Designing an antibody Fv against an archaeal TNase-like protein

The target is a TNase-like domain-containing protein from a Candidatus Bathyarchaeota archaeon: MRDLPRRATVVKVDDAATFIIRPNMAVKLAGIQAPPMGTEESRRAKAELERLLLRKKVEFETREWDRLGRSIAFVRIDGVDVNKAMEEFLESLRSESP

The starting binder is an antibody Fv: VH: QVQLVESGGGVVQPGRSLRLSCAASGFPISDSSLHWVRQAPGKGLEWVAVMTRAIDLVDYVDSVKGRFTISRDNSKNTLYLQMNRLRAEDTAVYYCARYQFDDDSDDEDEPDIETDVWGQGTTVTVSS VL: DIQMTQSPSSLSASVGDRVTITCRASQGSEFPLGWYQQKPGKAPKRLIYAISNLDSGVPSRFSGSGSGTEFTLTISSVQPEDFVTYYCLQLFSTPRTFGGGTKVEIK

Backbone model:
Amino acid sequence: MRDLPRRATVVKVDDAATFIIRPNMAVKLAGIQAPPMGTEESRRAKAELERLLLRKKVEFETREWDRLGRSIAFVRIDGVDVNKAMEEFLESLRSESP
Amino acid sequence: QVQLVESGGGVVQPGRSLRLSCAASGFPISDSSLHWVRQAPGKGLEWVAVMTRAIDLVDYVDSVKGRFTISRDNSKNTLYLQMNRLRAEDTAVYYCARYQFDDDSDDEDEPDIETDVWGQGTTVTVSS
Amino acid sequence: DIQMTQSPSSLSASVGDRVTITCRASQGSEFPLGWYQQKPGKAPKRLIYAISNLDSGVPSRFSGSGSGTEFTLTISSVQPEDFVTYYCLQLFSTPRTFGGGTKVEIK
């Protein structure tokens, strides 16, 4: 049996950098810092990650585990880098802010 | 039953634009990852672009970034490739293809794969 | 970016021979890699997906394997219809990349 990159369906998004896969495992986008909770930036960034990932199959490669046991990972959809897409989105939000 | 059909190829001068279409039947294009692949005369295959299942998440080979735009119209079940500022090196047969490597797998055990579907290609010739 | 170096670029074989074609990745490890066959004037056809899985309707003489950065397509007993061109394709990350191709010619 060959080991393949882990693939899973996203069942919930917690914030701009964190999502939950079946059965109940948290995955965090490596290199992505979620905006502070309660900000408009945080709400929009969470909504963007939901738009990209929710109910989709993602490919992920765990780089490390954090102290809470969450997988900190590089994440792709159909080969396209989600970490980079979210980094670019967050940068775009900051350039809009006065 | 499942089919992809390309159209929109032709002969154009450098610097001009063309829009290629890839009409899908037998499956909703929104459910699949679709890509454009090209083959210059006498040469090998080159991947050009992908439209992922995620809305507006796409990518391109570097040589066409900024010049080509992949898009889709779900109501017409059609994938597009807008090709601007065409160059002689863009001369090729352009194929659209469906590939979804792991879309039915919920974990690492066994991948599931969509049926392999390619169009028959449409020819783009860019010459003076 | 992941480059795929495919070898040989061409080979000659007789009907019944075992043929081996290799693709080497510039980085990464065992990842989803496909093998495609292309007859002259036709669109490519997938033979193998995810390194070693035979696509539906593909004859059992075709097989795929991979170890580290090296991926191999094997034809256990070449048939007359197999004297065509083969490509590997990495589908792990964009830009997706094909190997340079291998033309299998009749000796």

The site centers on the target's Asp78, Gly79 and Val80 loop, which both antibody chains touch. The heavy chain also meets helical Arg51 and Leu52 and the basic strand residues Arg7, Arg22 and Lys57, while the light chain covers Pro5, Glu61 and Arg76.

Antibody residues are labeled heavy or light, and unlabeled residues belong to the target. Numbering is sequential along each chain. All structures and outcomes here are computed, not measured. Each round mutates the baseline, the best design so far.

1. Heavy T52H replaces a threonine resting against Asp78 and Val80. This variant is predicted to bind far less tightly than the baseline. No reliable pose emerges, perhaps because the ring is too bulky so near the loop.

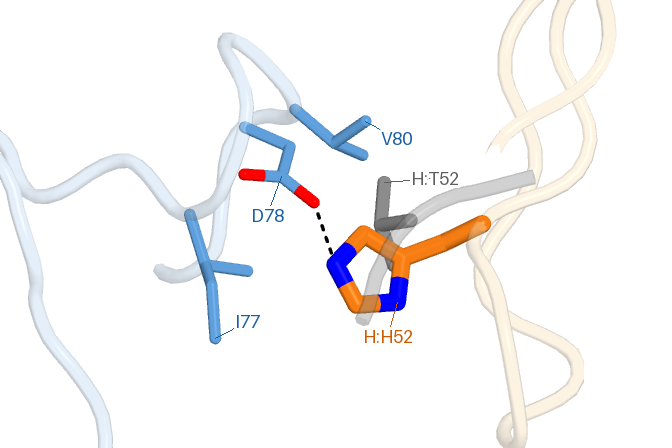
Heavy T52H is shown with the old side chain gray, the new one orange, and target Ile77, Asp78 and Val80 blue. The close-ups each come from a single predicted structure, whose polar contacts are dashed; the text goes by what most predictions agree on, which may be fewer bonds.

2. Heavy V58A trims a valine that grazes Val80. It would seem to leave predicted affinity higher, and it joins the baseline. The alanine makes no steady target contact, and salt bridges from heavy Asp56 to Arg51 and heavy Asp106 to Lys57 disappear. The contacts do not explain the gain.

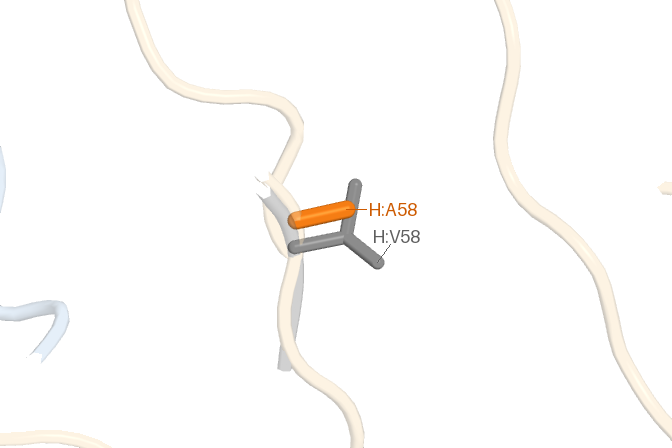
Heavy V58A is shown with no target residue close enough to draw.

3. Light S93D puts an acid where serine lies against Arg76. Modelled recognition of the target is much poorer. Although the charges look complementary, no dependable pose is available to show why.

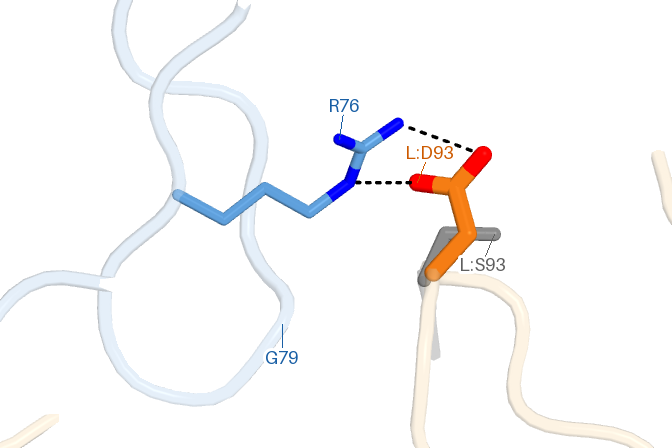
Light S93D is shown with target Arg76 and Gly79.

4. Light F31R replaces a phenylalanine that brushes Leu4. The variant is expected to bind less tightly. Arginine hydrogen bonds to the Pro5 backbone, which may not repay the cost of bringing positive charge toward an arginine-rich stretch.

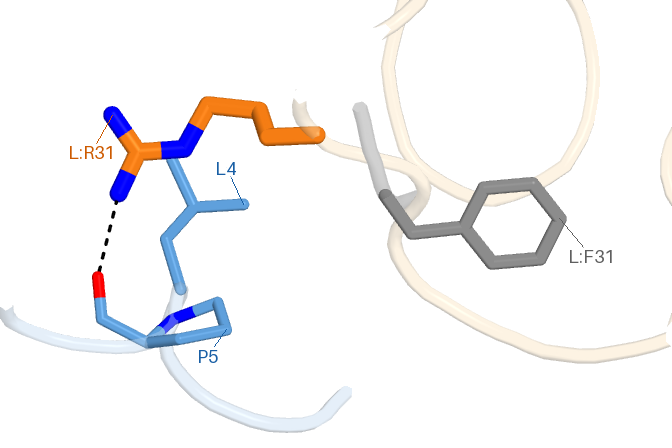
Light F31R appears beside target Leu4 and Pro5.

5. Heavy F101Y + light E30Y + light S93D changes a phenylalanine with packing and a backbone hydrogen bond to Arg7, a glutamate paired with Arg2, and the serine against Arg76. Predicted affinity ends up lower. Heavy Tyr101 keeps its Arg7 contacts and adds Leu4, while light Tyr30 meets Asp3 and Leu4. Salt bridges form from light Asp93 to Arg76 and heavy Asp112 to Lys57, so the contacts alone give no clear cause.

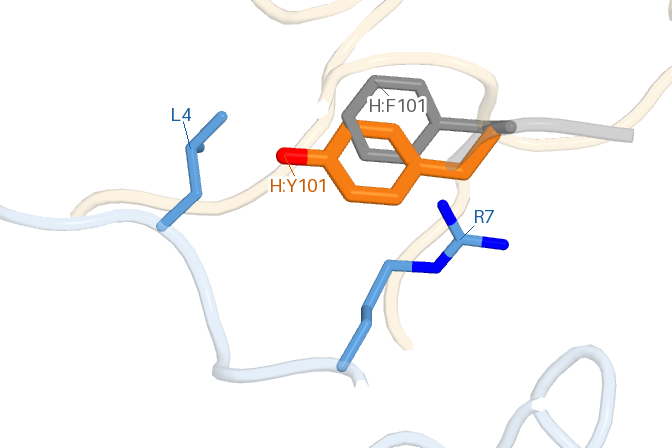
Heavy F101Y appears beside target Leu4 and Arg7.

6. Heavy V50P + I55M + S105G alters a valine grazing Val80, an isoleucine with packing and a backbone hydrogen bond to Arg51, and a serine skimming Arg7. Computed recognition is far poorer, with no settled pose. Proline or glycine could disturb the backbone, but no single mutation can be blamed.

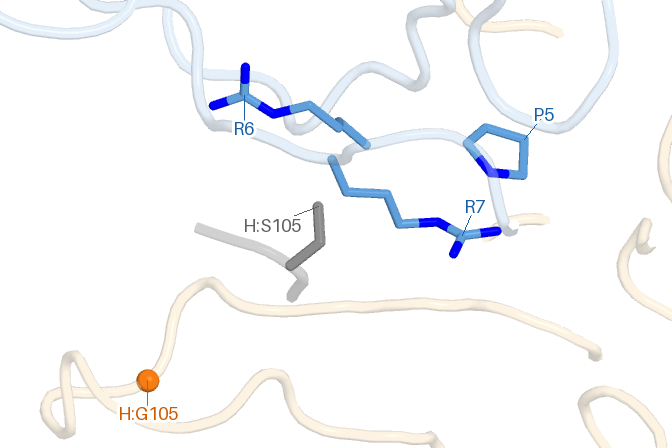
Heavy S105G is laid onto the earlier pose near target Pro5, Arg6 and Arg7.

7. Light F31R + T94S changes the phenylalanine near Leu4 and a threonine that touches Gly79 and Val80, bonding backbone to backbone with Gly79. The pair is predicted to bind far less tightly, and its placement is uncertain. The drop exceeds that of light F31R alone, suggesting that the threonine's methyl group helps in this setting.

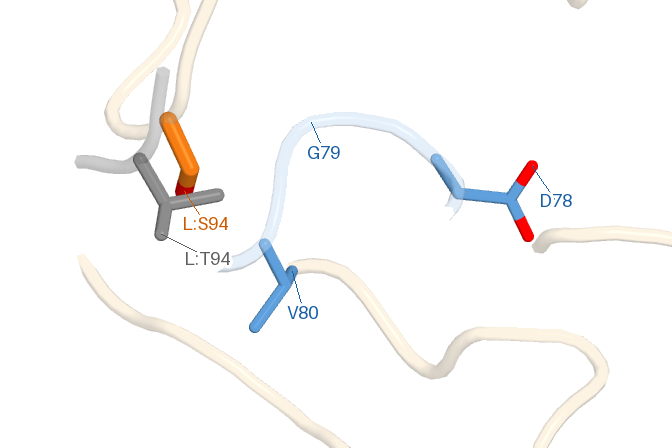
Light T94S is shown with target Asp78, Gly79 and Val80.

8. Heavy F101Y + light S93D revisits the residues against Arg7 and Arg76. This would seem to leave modelled affinity lower. The tyrosine touches Arg7 and Glu59 without the old backbone bond, and the aspartate pairs with Arg76. New heavy-chain salt bridges to Arg51 and Arg22 and a backbone bond to Lys57 apparently do not compensate.

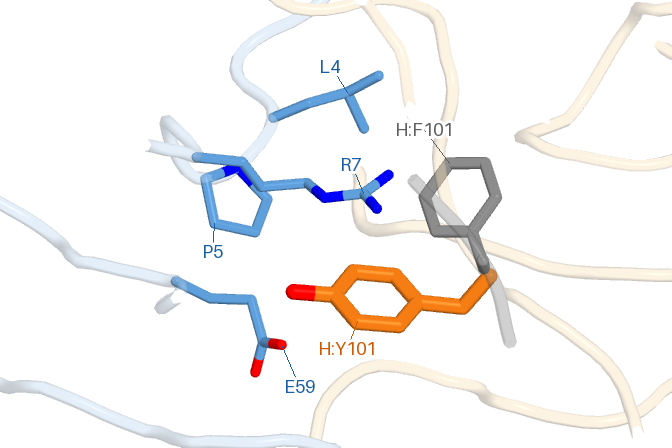
Heavy F101Y is shown with target Leu4, Pro5, Arg7 and Glu59.

9. Heavy I55W enlarges the isoleucine lying against Arg51. Predicted recognition is much poorer. The backbone hydrogen bond survives but the packing goes, suggesting that the broad indole cannot fit against the arginine as isoleucine does.

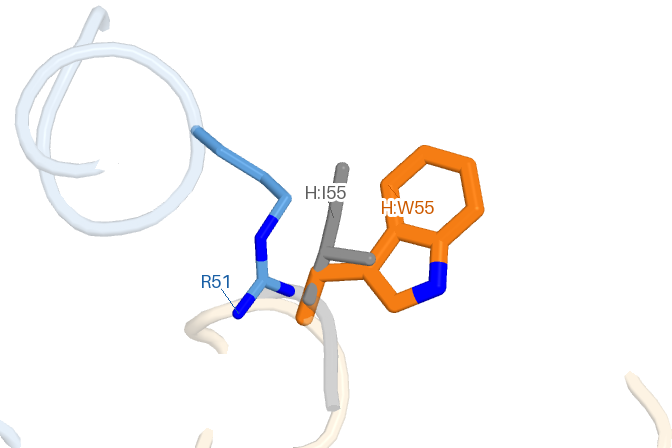
Heavy I55W appears beside target Arg51.

10. Heavy I55L + heavy D102Q + light P32R changes that same isoleucine, an aspartate paired with Arg7, and a proline grazing Arg7. The variant is expected to bind far less tightly, and it has no trustworthy pose. Removing an acid while adding a base near Arg7 is a plausible but unisolated cause.

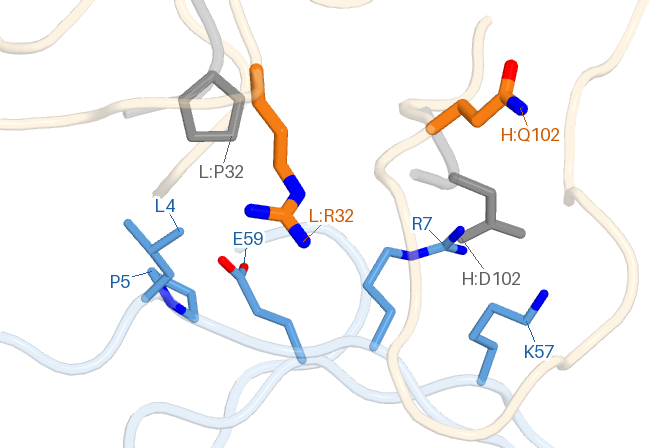
Light P32R and heavy D102Q are shown with target Leu4, Pro5, Arg7, Lys57 and Glu59.

11. Light S93D + T94S changes the neighbors touching Arg76, Gly79 and Val80. Computed affinity falls steeply, and the complex is poorly defined. Light S93D does this alone, so the round says little about its partner.

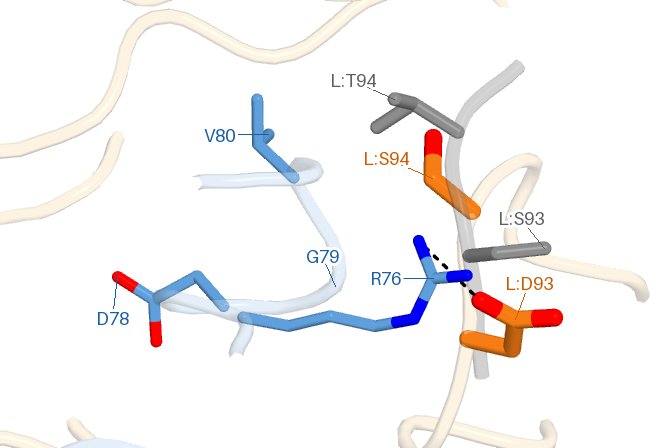
Light S93D and T94S appear with target Arg76, Asp78, Gly79 and Val80.

12. Heavy T52R + light E30Q replaces the threonine against Asp78 and Val80 and the glutamate paired with Arg2. Modelled recognition is far poorer, without a reliable pose. Crowding at heavy position 52 would agree with round 1, though the light mutation may contribute.

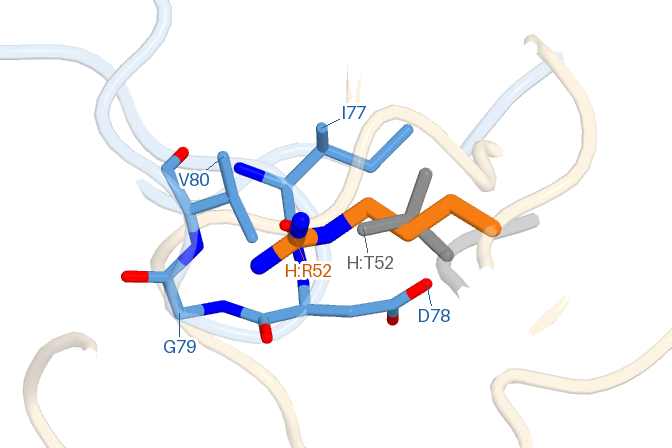
Heavy T52R is laid onto the earlier pose near target Ile77, Asp78, Gly79 and Val80.

13. Heavy R53L + S105T replaces an arginine that forms a salt bridge with Asp78 and backbone hydrogen bonds to Lys56 and Asp78, plus the serine near Arg7. The variant is predicted to bind much less tightly. Its placement is unresolved, with the loss of the charge pair a likely suspect.

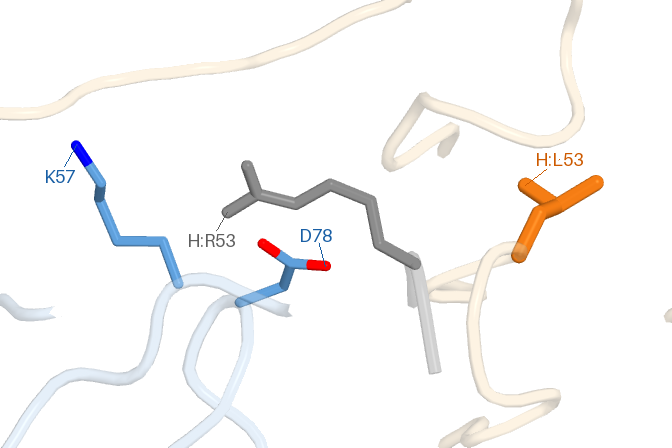
Heavy R53L is laid onto the earlier pose near target Lys57 and Asp78.

14. Heavy S33D + heavy V50N + light F31Y changes a serine against Asp78 and residues brushing Val80 and Leu4. It would seem to leave predicted affinity far lower. No convincing pose forms, and repulsion between the new aspartate and Asp78 is one possible reason.

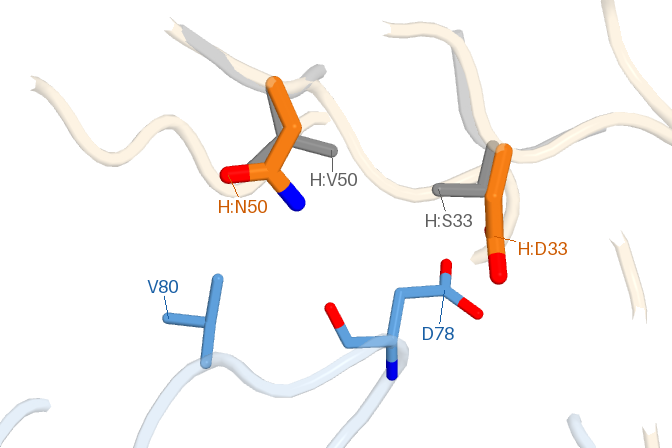
Heavy S33D and V50N are laid onto the earlier pose near target Asp78 and Val80.

15. Heavy F101Y + light E30Y replaces the phenylalanine on Arg7 and the glutamate paired with Arg2. Computed recognition is better, and both mutations enter the baseline. Heavy Tyr101 rests on Arg7 without the backbone bond, and light Tyr30 lies against Arg2 and Leu4. Aromatic rings may suit these flat arginine groups and nearby carbon, though neither mutation is tested alone. Round 5 differs only by light S93D, marking that mutation as the liability there.

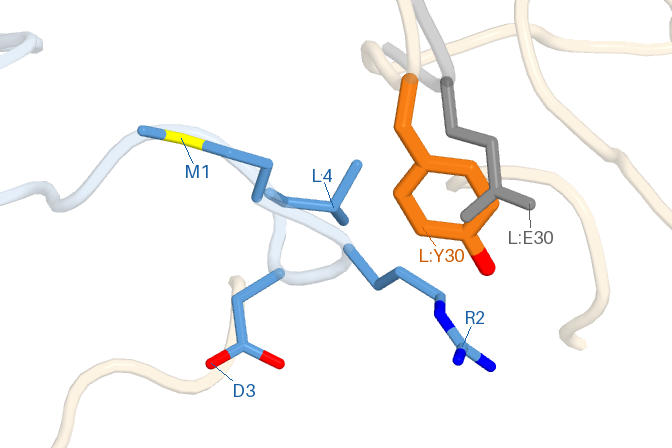
Light E30Y is shown with target Met1, Arg2, Asp3 and Leu4.

16. Heavy D109S + light T94S + light R96F changes an aspartate with no steady contact, the threonine on Gly79 and Val80, and an arginine hydrogen bonded to the Asp78 backbone. The variant is predicted to bind more tightly and becomes the baseline. Heavy Ser109 skims Ala8, Thr9 and Lys57, light Ser94 keeps the Gly79 backbone bond, light Phe96 covers Gly79, and heavy Asp59 gains contact with Val80. Glycine leaves room for a ring to approach, which may offset the lost threonine packing, but the credit belongs to the set.

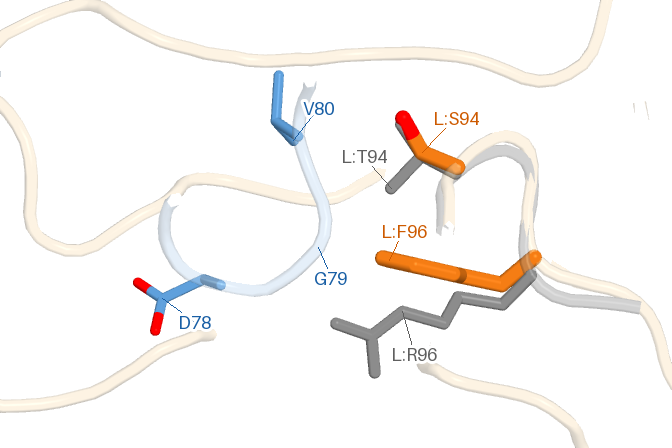
Light T94S and R96F appear with target Asp78, Gly79 and Val80.

17. Heavy A54V enlarges an alanine tucked against Leu52 and Ile77. Expected affinity comes out lower. Valine keeps both contacts and reaches Lys56, but heavy Ile55 loses its packing against Arg51, as though the extra bulk displaces it.

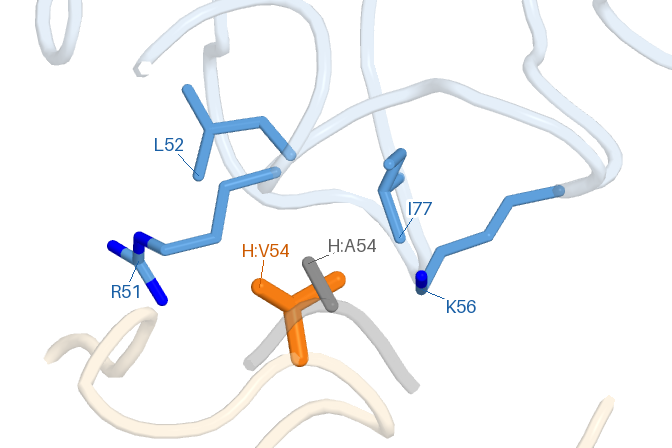
Heavy A54V is shown with target Arg51, Leu52, Lys56 and Ile77.

18. Heavy R53F removes the arginine that pairs with Asp78 while sitting near the like-charged Arg7. Predicted recognition is far poorer. The ring touches Lys56 and Asp78, and heavy Ser33 gains a hydrogen bond to Asp78. However, the arginine's salt bridge and backbone bond vanish, heavy Thr52 leaves Asp78, and heavy Ala54 leaves Leu52 and Ile77. The arginine probably anchors its whole loop.

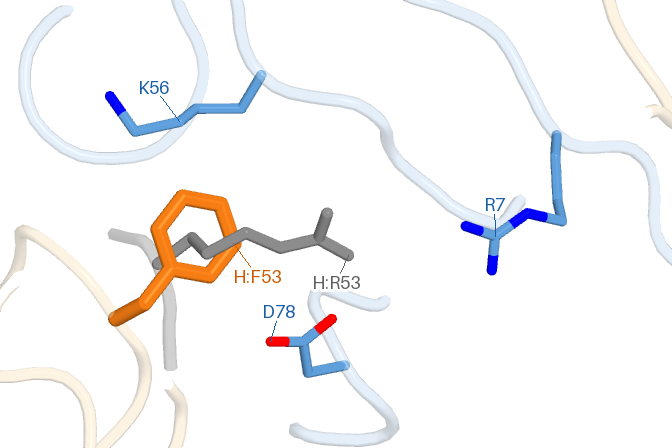
Heavy R53F appears with target Arg7, Lys56 and Asp78.

The best design comes from round 16 and carries heavy V58A + F101Y + D109S and light E30Y + T94S + R96F. Its interface is confidently modelled, and it is predicted to bind far better than the start.

Its sequence is: VH: QVQLVESGGGVVQPGRSLRLSCAASGFPISDSSLHWVRQAPGKGLEWVAVMTRAIDLADYVDSVKGRFTISRDNSKNTLYLQMNRLRAEDTAVYYCARYQYDDDSDDESEPDIETDVWGQGTTVTVSS VL: DIQMTQSPSSLSASVGDRVTITCRASQGSYFPLGWYQQKPGKAPKRLIYAISNLDSGVPSRFSGSGSGTEFTLTISSVQPEDFVTYYCLQLFSSPFTFGGGTKVEIK

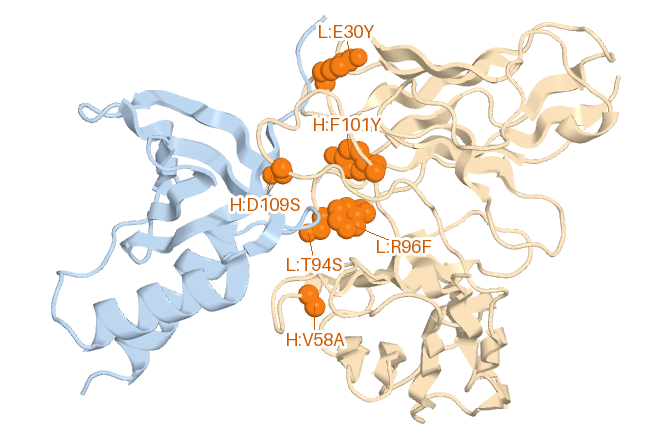
The final complex shows the target in pale blue and the binder in pale orange, with side chains that differ from the start as orange spheres.

The predictions favor a binder that fits closely around Asp78, Gly79 and Val80. Heavy Arg53 supplies the positive partner for Asp78, flanked by small side chains at heavy 52 and 54, with heavy Ile55 against Arg51. From the other side, light position 94 bonds to the Gly79 backbone, and neutral light Ser93 is preferred against Arg76. Serine at light 94 is favored only alongside light Phe96 and heavy Ser109. Toward the target's N terminus, the predictions favor tyrosines at heavy 101 and light 30 as a pair, covering Arg7, Arg2 and Leu4.

They disfavor added bulk at heavy 52, 54 and 55, hydrophobic replacements for heavy Arg53, arginine at light 31, and aspartate at light 93, even when it forms a salt bridge. On this basic surface, preserving the fit around the central loop appears to matter more than adding charge pairs.